# Nanobody recognition of a MazG-domain protein

The target was a protein containing the putative catalytic core domain of the NTP pyrophosphohydrolase MazG. All structures and binding outcomes described here were computed, and none was measured.

Target sequence: MQYTLDLLNEKLESLKSEQFGWVVALPKKEGDDIATVQKIITDIAVQITSIEHDIKLIEASRGLNARVVKQIVDEHYREHYKLDENDNFIGD

Starting nanobody: QLQLVESGGGLVQAGGSMRLSCAASGTISYKPVGWHRQAPGKQRELVAKIIGDTTSYDDSVKGRFTISRDNTKNTVYLQMNSLKVEDTAVYYCAAGGYYDDDYDYWGQGTQVTVSS

Residues are numbered sequentially along each chain, without an antibody numbering scheme.

The starting design sat against a mostly helical surface, with all three CDR loops gathered around target W22. From CDR1, Y30 lay against target L15, E18, I40, D43 and I44 and made a backbone hydrogen bond to W22. Binder K31 formed a salt bridge with target E18, and binder P32 rested on the tryptophan. From CDR2, I51 touched target W22 and T36, while T54 hydrogen-bonded to T36. From CDR3, Y98 covered target E18, G21 and W22 and made a backbone hydrogen bond to target K29, and Y99 leaned on target A25 and K28. This was the first working design, and each variant was made from, and compared with, the working design of the moment.

1. K31Y/Y99F was predicted to bind much worse. The first change removed the positive charge paired with target E18, and the second took the hydroxyl from the ring beside target A25 and K28. The variant could not be placed reliably on the target. Loss of the salt bridge was a plausible cause, but the two effects were not separated.

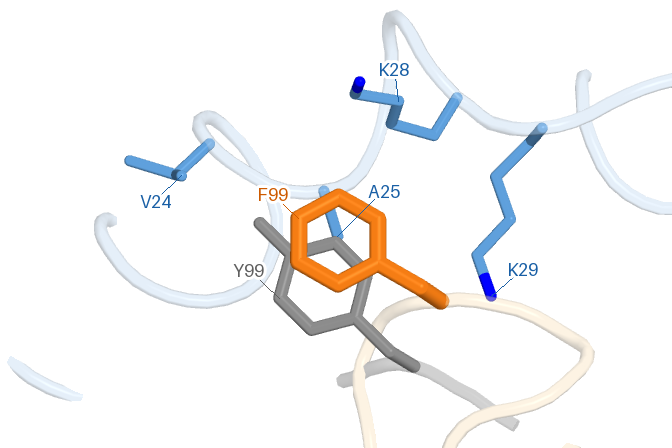
Y99F beside target A25 and K28, with the old side chain in gray, the new one in orange and target residues in blue. The close-ups each come from a single predicted structure, whose polar contacts are dashed; the text goes by what most predictions agree on, which may be fewer bonds.

2. Y30N made predicted binding far weaker. The tyrosine had spanned a largely hydrophobic patch including target L15, I40 and I44. Asparagine, being short and polar, probably could not cover that surface, and no dependable binding geometry emerged.

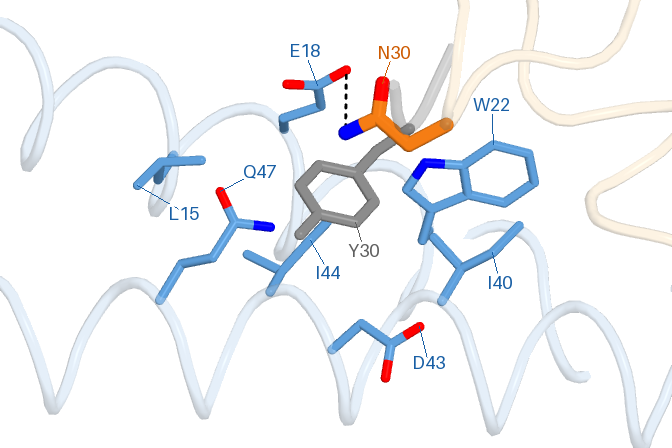
Y30N among target L15, E18, W22, I40 and I44.

3. G97L/Y98T underperformed in silico. Binder G97 had only grazed target W22, whereas Y98 had lain across target E18, G21 and W22. The new contacts were uncertain. Leucine may have crowded or stiffened the loop, and threonine may have been too small to replace the ring.

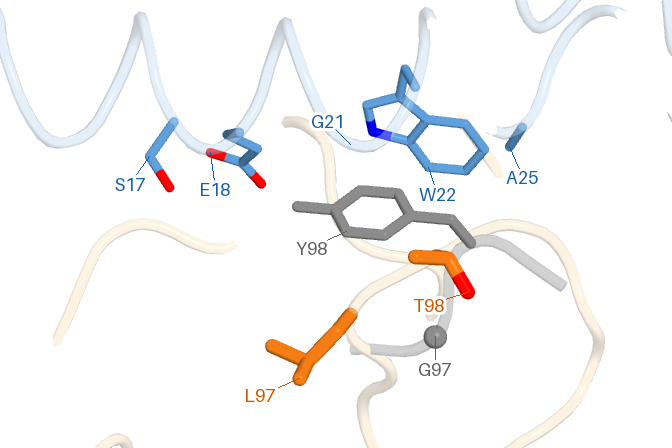
G97L/Y98T near target E18, G21 and W22.

4. S29R/Y99D was predicted to bind better and became the working design. Binder position 99 exchanged its contact with target A25 and K28 for a salt bridge to K28. Binder R29 brushed target Q47, where serine had made no lasting contact. Pairing a carboxylate with the lysine seemed the likelier source of the gain, although neither change was made alone.

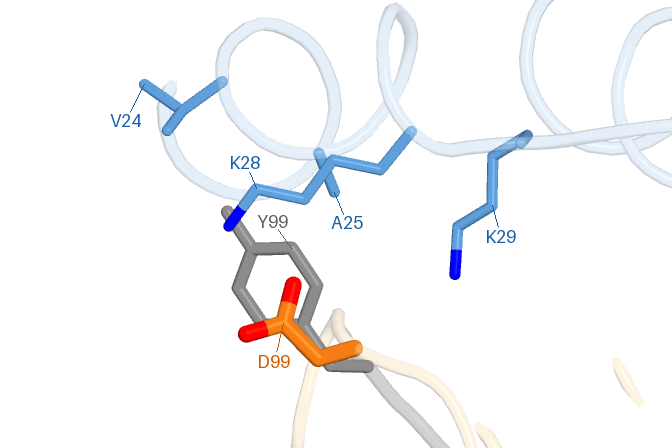
Y99D beside target A25, K28 and K29.

5. Y30R/Y98L was predicted to destabilize the complex severely. It removed the ring over target G21 and W22 along with the ring on the hydrophobic patch, which by now also hydrogen-bonded to target Q47. The model found no convincing arrangement. A charged arginine would be expected to suit that patch poorly, but either change could have contributed.

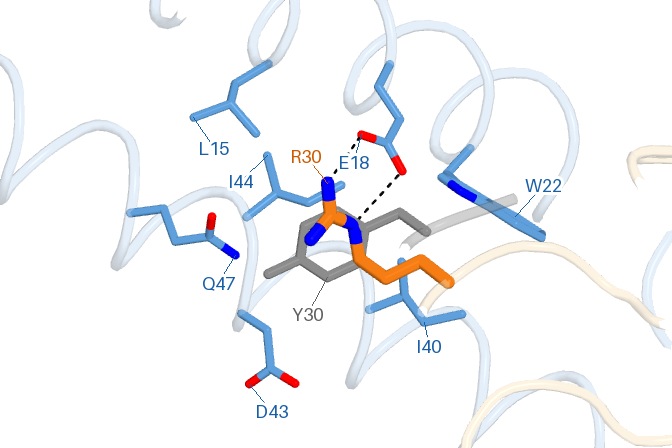
Y30R among target L15, I40, I44 and Q47.

6. With G52A, predicted binding was weaker. The added methyl group turned a glancing contact with target I40 into a firmer one, but binder T54 no longer nestled against target T36. The extra bulk may have displaced CDR2, gaining contact at one position at a neighbor's expense.

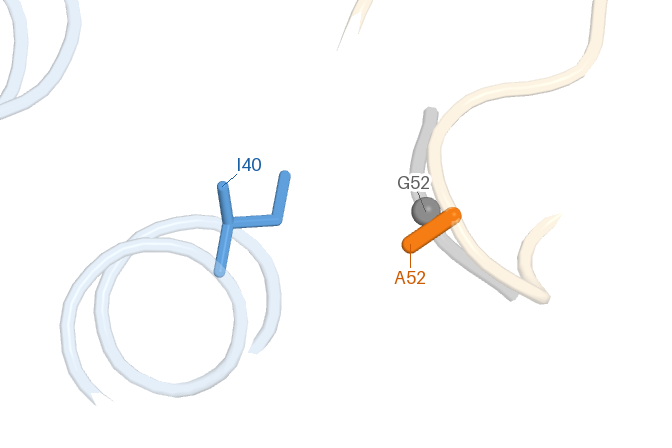
G52A next to target I40.

7. Y98F outperformed the working design in silico and was carried forward. Phenylalanine kept the contacts with target G21 and W22 and the backbone hydrogen bond to target K29. It also reached target E18, as tyrosine had at the start but no longer did, while binder Y30 lost touch with target L15. Without a hydroxyl to accommodate, the ring perhaps settled more closely against the helix.

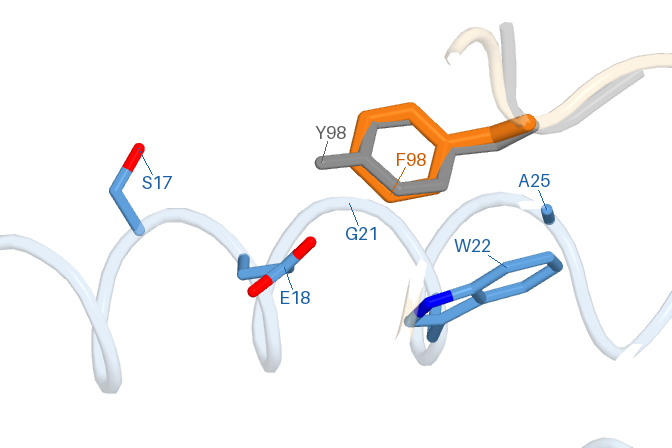
Y98F against target E18, G21 and W22.

8. F98Y/D99Y was predicted to bind worse. Restoring both tyrosines cost the ring contact with target E18 and replaced the salt bridge to target K28 with simple contact at A25 and K28. Binder Y30 also lost its hydrogen bond to target Q47, and binder D100 lost a salt bridge to target K29. The result agreed with variants 4 and 7.

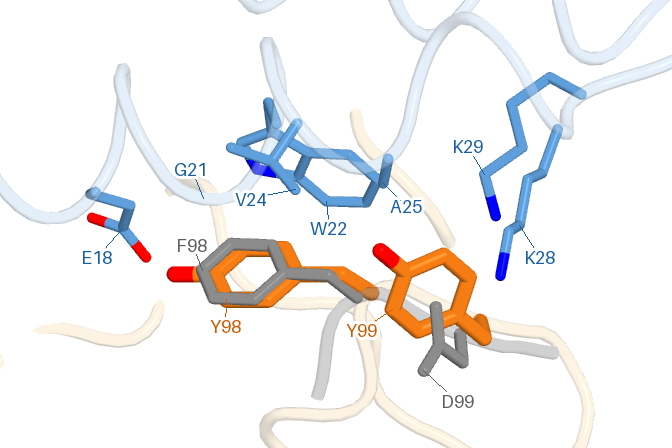
F98Y/D99Y along target E18, G21, W22, A25 and K28.

9. T54S left predicted binding essentially unchanged and was not kept. Serine still touched target T36 but did not hydrogen-bond to it, and binder Y30 regained target L15 while losing its hydrogen bond to Q47. The threonine's hydrogen bond therefore appeared dispensable, or its loss was offset.

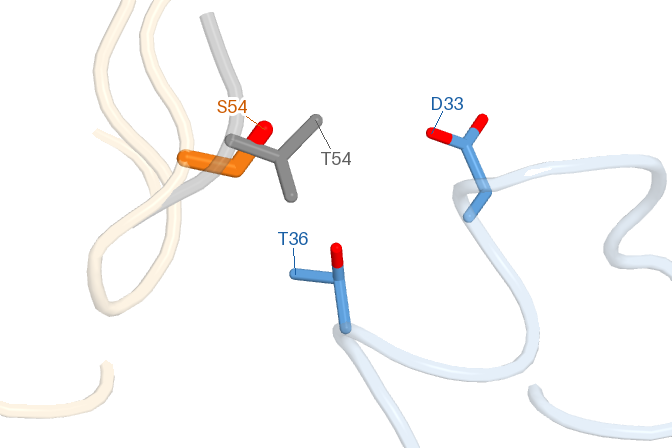
T54S beside target D33 and T36.

10. F98L underperformed by a wide margin in silico. Leucine retained target G21, W22 and the backbone hydrogen bond, but touched A25 in place of E18. Binder Y30 traded its bond to target Q47 for contact with L15, and a new salt bridge from binder D53 to target K39 did not compensate. A glycine leaves a shallow spot on a helix, which a flat ring probably covered better than a branched chain.

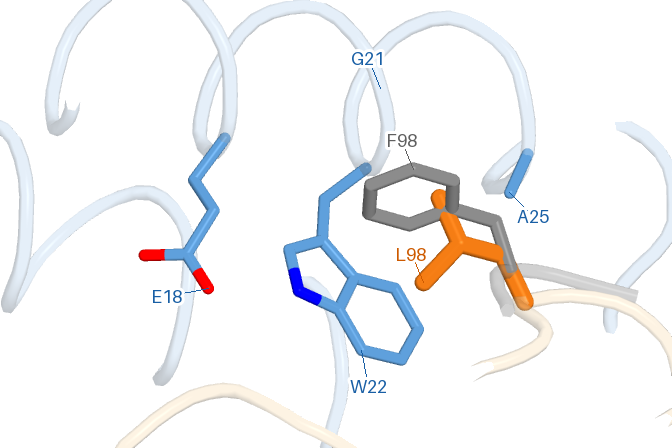
F98L against target E18, G21, W22 and A25.

11. D102G was predicted to destabilize the complex. Neither residue made a persistent contact with the target, and the only difference elsewhere was that binder Y30 reached target L15. The contacts did not explain the result, although glycine may have loosened CDR3.

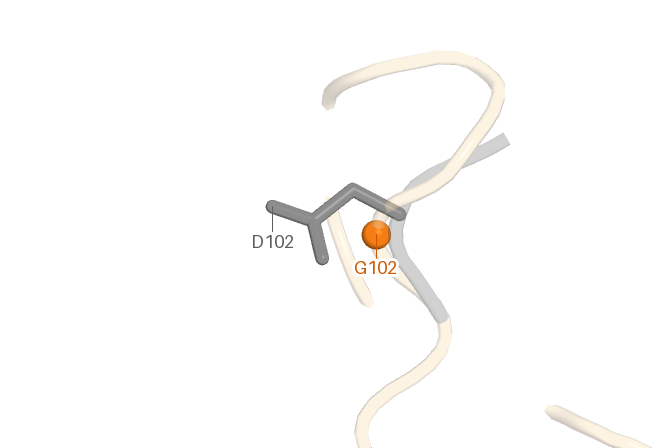
D102G, with no target residue close enough to be drawn.

12. For K31Y/T54Q, predicted binding was far weaker. The changes removed the charge facing target E18 and put a longer side chain where threonine had fitted against target T36. Lost attraction and crowding were both possible, but the modelled complex was too uncertain to distinguish them.

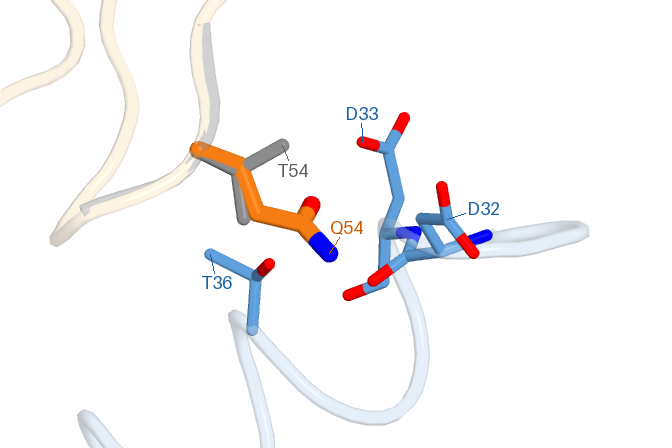
T54Q near target D32, D33 and T36, with the variant laid onto the earlier design's pose.

13. R29T/I51L was predicted to stabilize the complex, and both changes entered the working design. Leucine kept the contacts with target W22 and T36 and extended to I40. Binder T29 gave up arginine's faint contact with target Q47, and binder Y30 regained target L15. Leucine branches farther from the backbone than isoleucine and may have filled this hydrophobic space better, though its effect was not isolated.

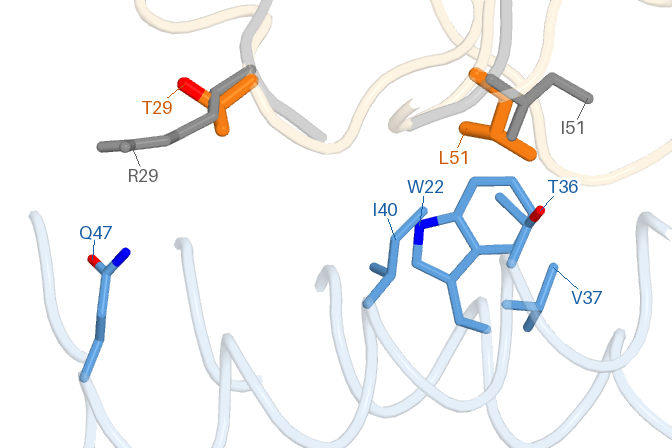
R29T/I51L with target W22, T36, I40 and Q47.

14. P32I/F98Y underperformed in silico. Isoleucine touched target W22 as proline had, but tyrosine lost the contact with target E18, and the salt bridge between binder D100 and target K29 disappeared. Since variant 7 had already favored phenylalanine, any separate cost of replacing the rigid proline remained unknown.

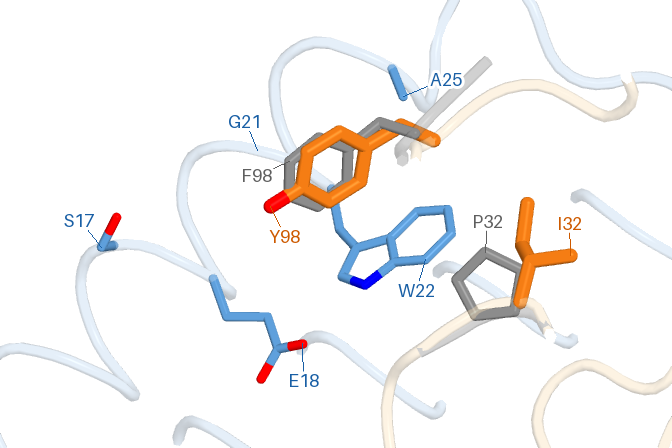
P32I/F98Y around target E18, G21 and W22.

15. L51V/T54V was predicted to bind much worse. The shorter V51 only skimmed target W22, T36 and I40, and V54, lacking a hydroxyl, lay against T36 without a hydrogen bond. Binder D53 gained a salt bridge to target K39. Because variant 9 had tolerated losing the same hydrogen bond, poor filling at position 51 was the more likely cause, though unproven.

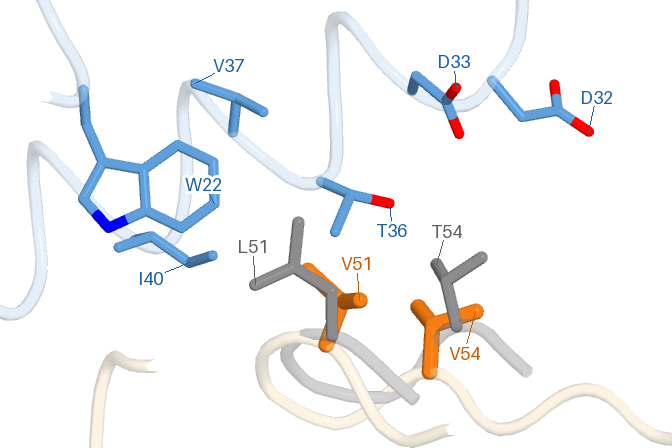
L51V/T54V facing target W22, T36 and I40.

16. K31H/F98N was predicted to destabilize the complex greatly. Histidine, shorter than lysine and mostly neutral, was an unlikely partner for target E18, and asparagine offered little nonpolar surface to target G21 and W22. These remained chemical inferences, since the variant had no trustworthy placement.

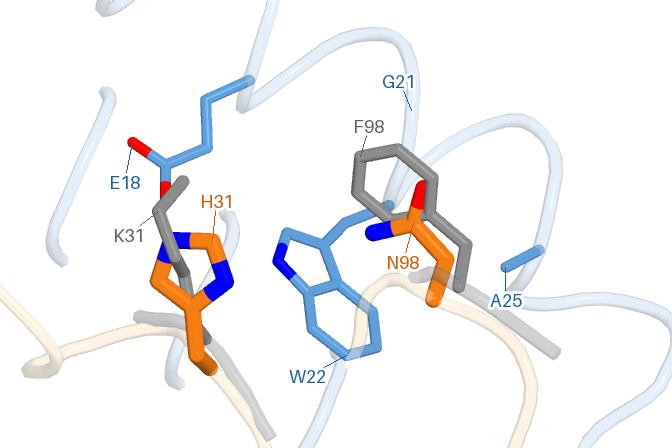
K31H/F98N near target E18, G21 and W22.

17. K31Y/F98Y gave far weaker predicted binding. Binder Y31 rested against target E18 but could not form the salt bridge, and Y98 lost contact with the same glutamate. The penalty exceeded the difference between tyrosine and phenylalanine in variant 7, suggesting that position 31 needed charge as well as contact.

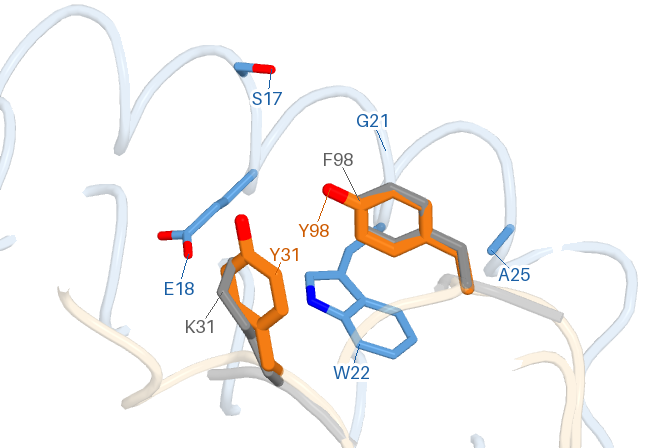
K31Y/F98Y beside target E18, G21 and W22.

18. F98W was predicted to bind worse. Tryptophan preserved the contacts with target G21 and W22 and the backbone hydrogen bond, but missed E18, and binder D99 lost its salt bridge to target K28. The larger ring apparently still covered the helix while disturbing the adjacent charge pair.

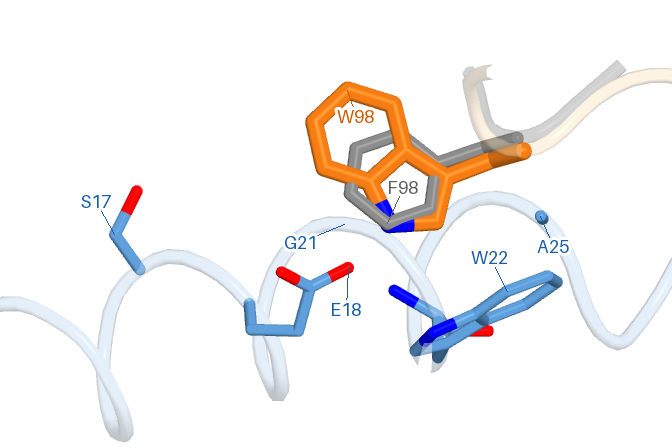
F98W against target E18, G21, W22 and A25.

19. F98S underperformed heavily in silico. Serine stayed against target G21 and W22 and hydrogen-bonded to the G21 backbone. However, the contact with target E18, the backbone bond to target K29 and the salt bridge from binder D99 to target K28 were all lost. A new polar bond seemed a poor substitute for the ring's broad surface.

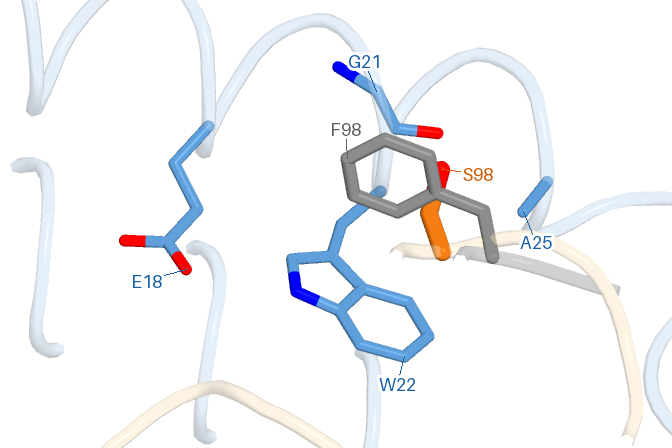
F98S beside target E18, G21, W22 and A25.

The best design overall was variant 13, which differed from the start by S29T/I51L/Y98F/Y99D. It was predicted to bind far better than the starting design, with moderate confidence in the modelled interface.

Final nanobody: QLQLVESGGGLVQAGGSMRLSCAASGTITYKPVGWHRQAPGKQRELVAKILGDTTSYDDSVKGRFTISRDNTKNTVYLQMNSLKVEDTAVYYCAAGGFDDDDYDYWGQGTQVTVSS

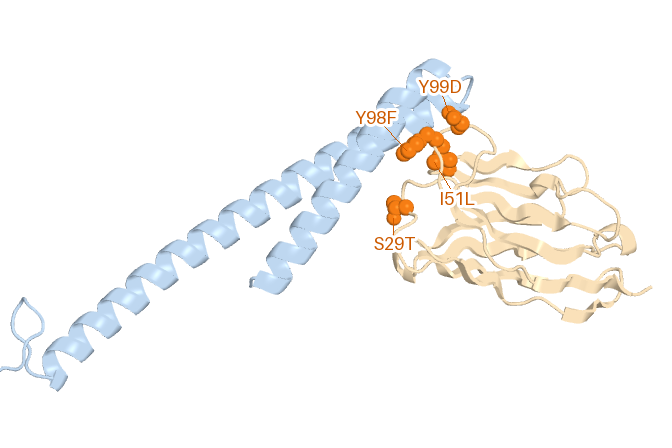
The whole final complex, with the target in pale blue, the binder in pale orange and the side chains that differ from the start as orange spheres.

The predictions favored a binder that surrounded target W22 with well-fitted hydrophobic side chains. Binder Y30 covered the patch at target L15, I40 and I44 and hydrogen-bonded to Q47. At binder position 98, over target G21 and W22, phenylalanine did best, other aromatic rings worse, and leucine or serine far worse. Binder P32 rested on the tryptophan, and L51 bridged it to target T36 and I40, although both positions were varied only alongside others.

Around this core, the predictions favored complementary charges: binder K31 opposite target E18, and binder D99 and D100 opposite target K28 and K29, even though D100 also lay near the like-charged target D33. In the binder they also favored glycine at 52, threonine or serine at 54, and aspartate over glycine at 102. The changes to avoid were those that removed the ring at 30 or 98, neutralized 31, shortened 51 or added bulk at 52.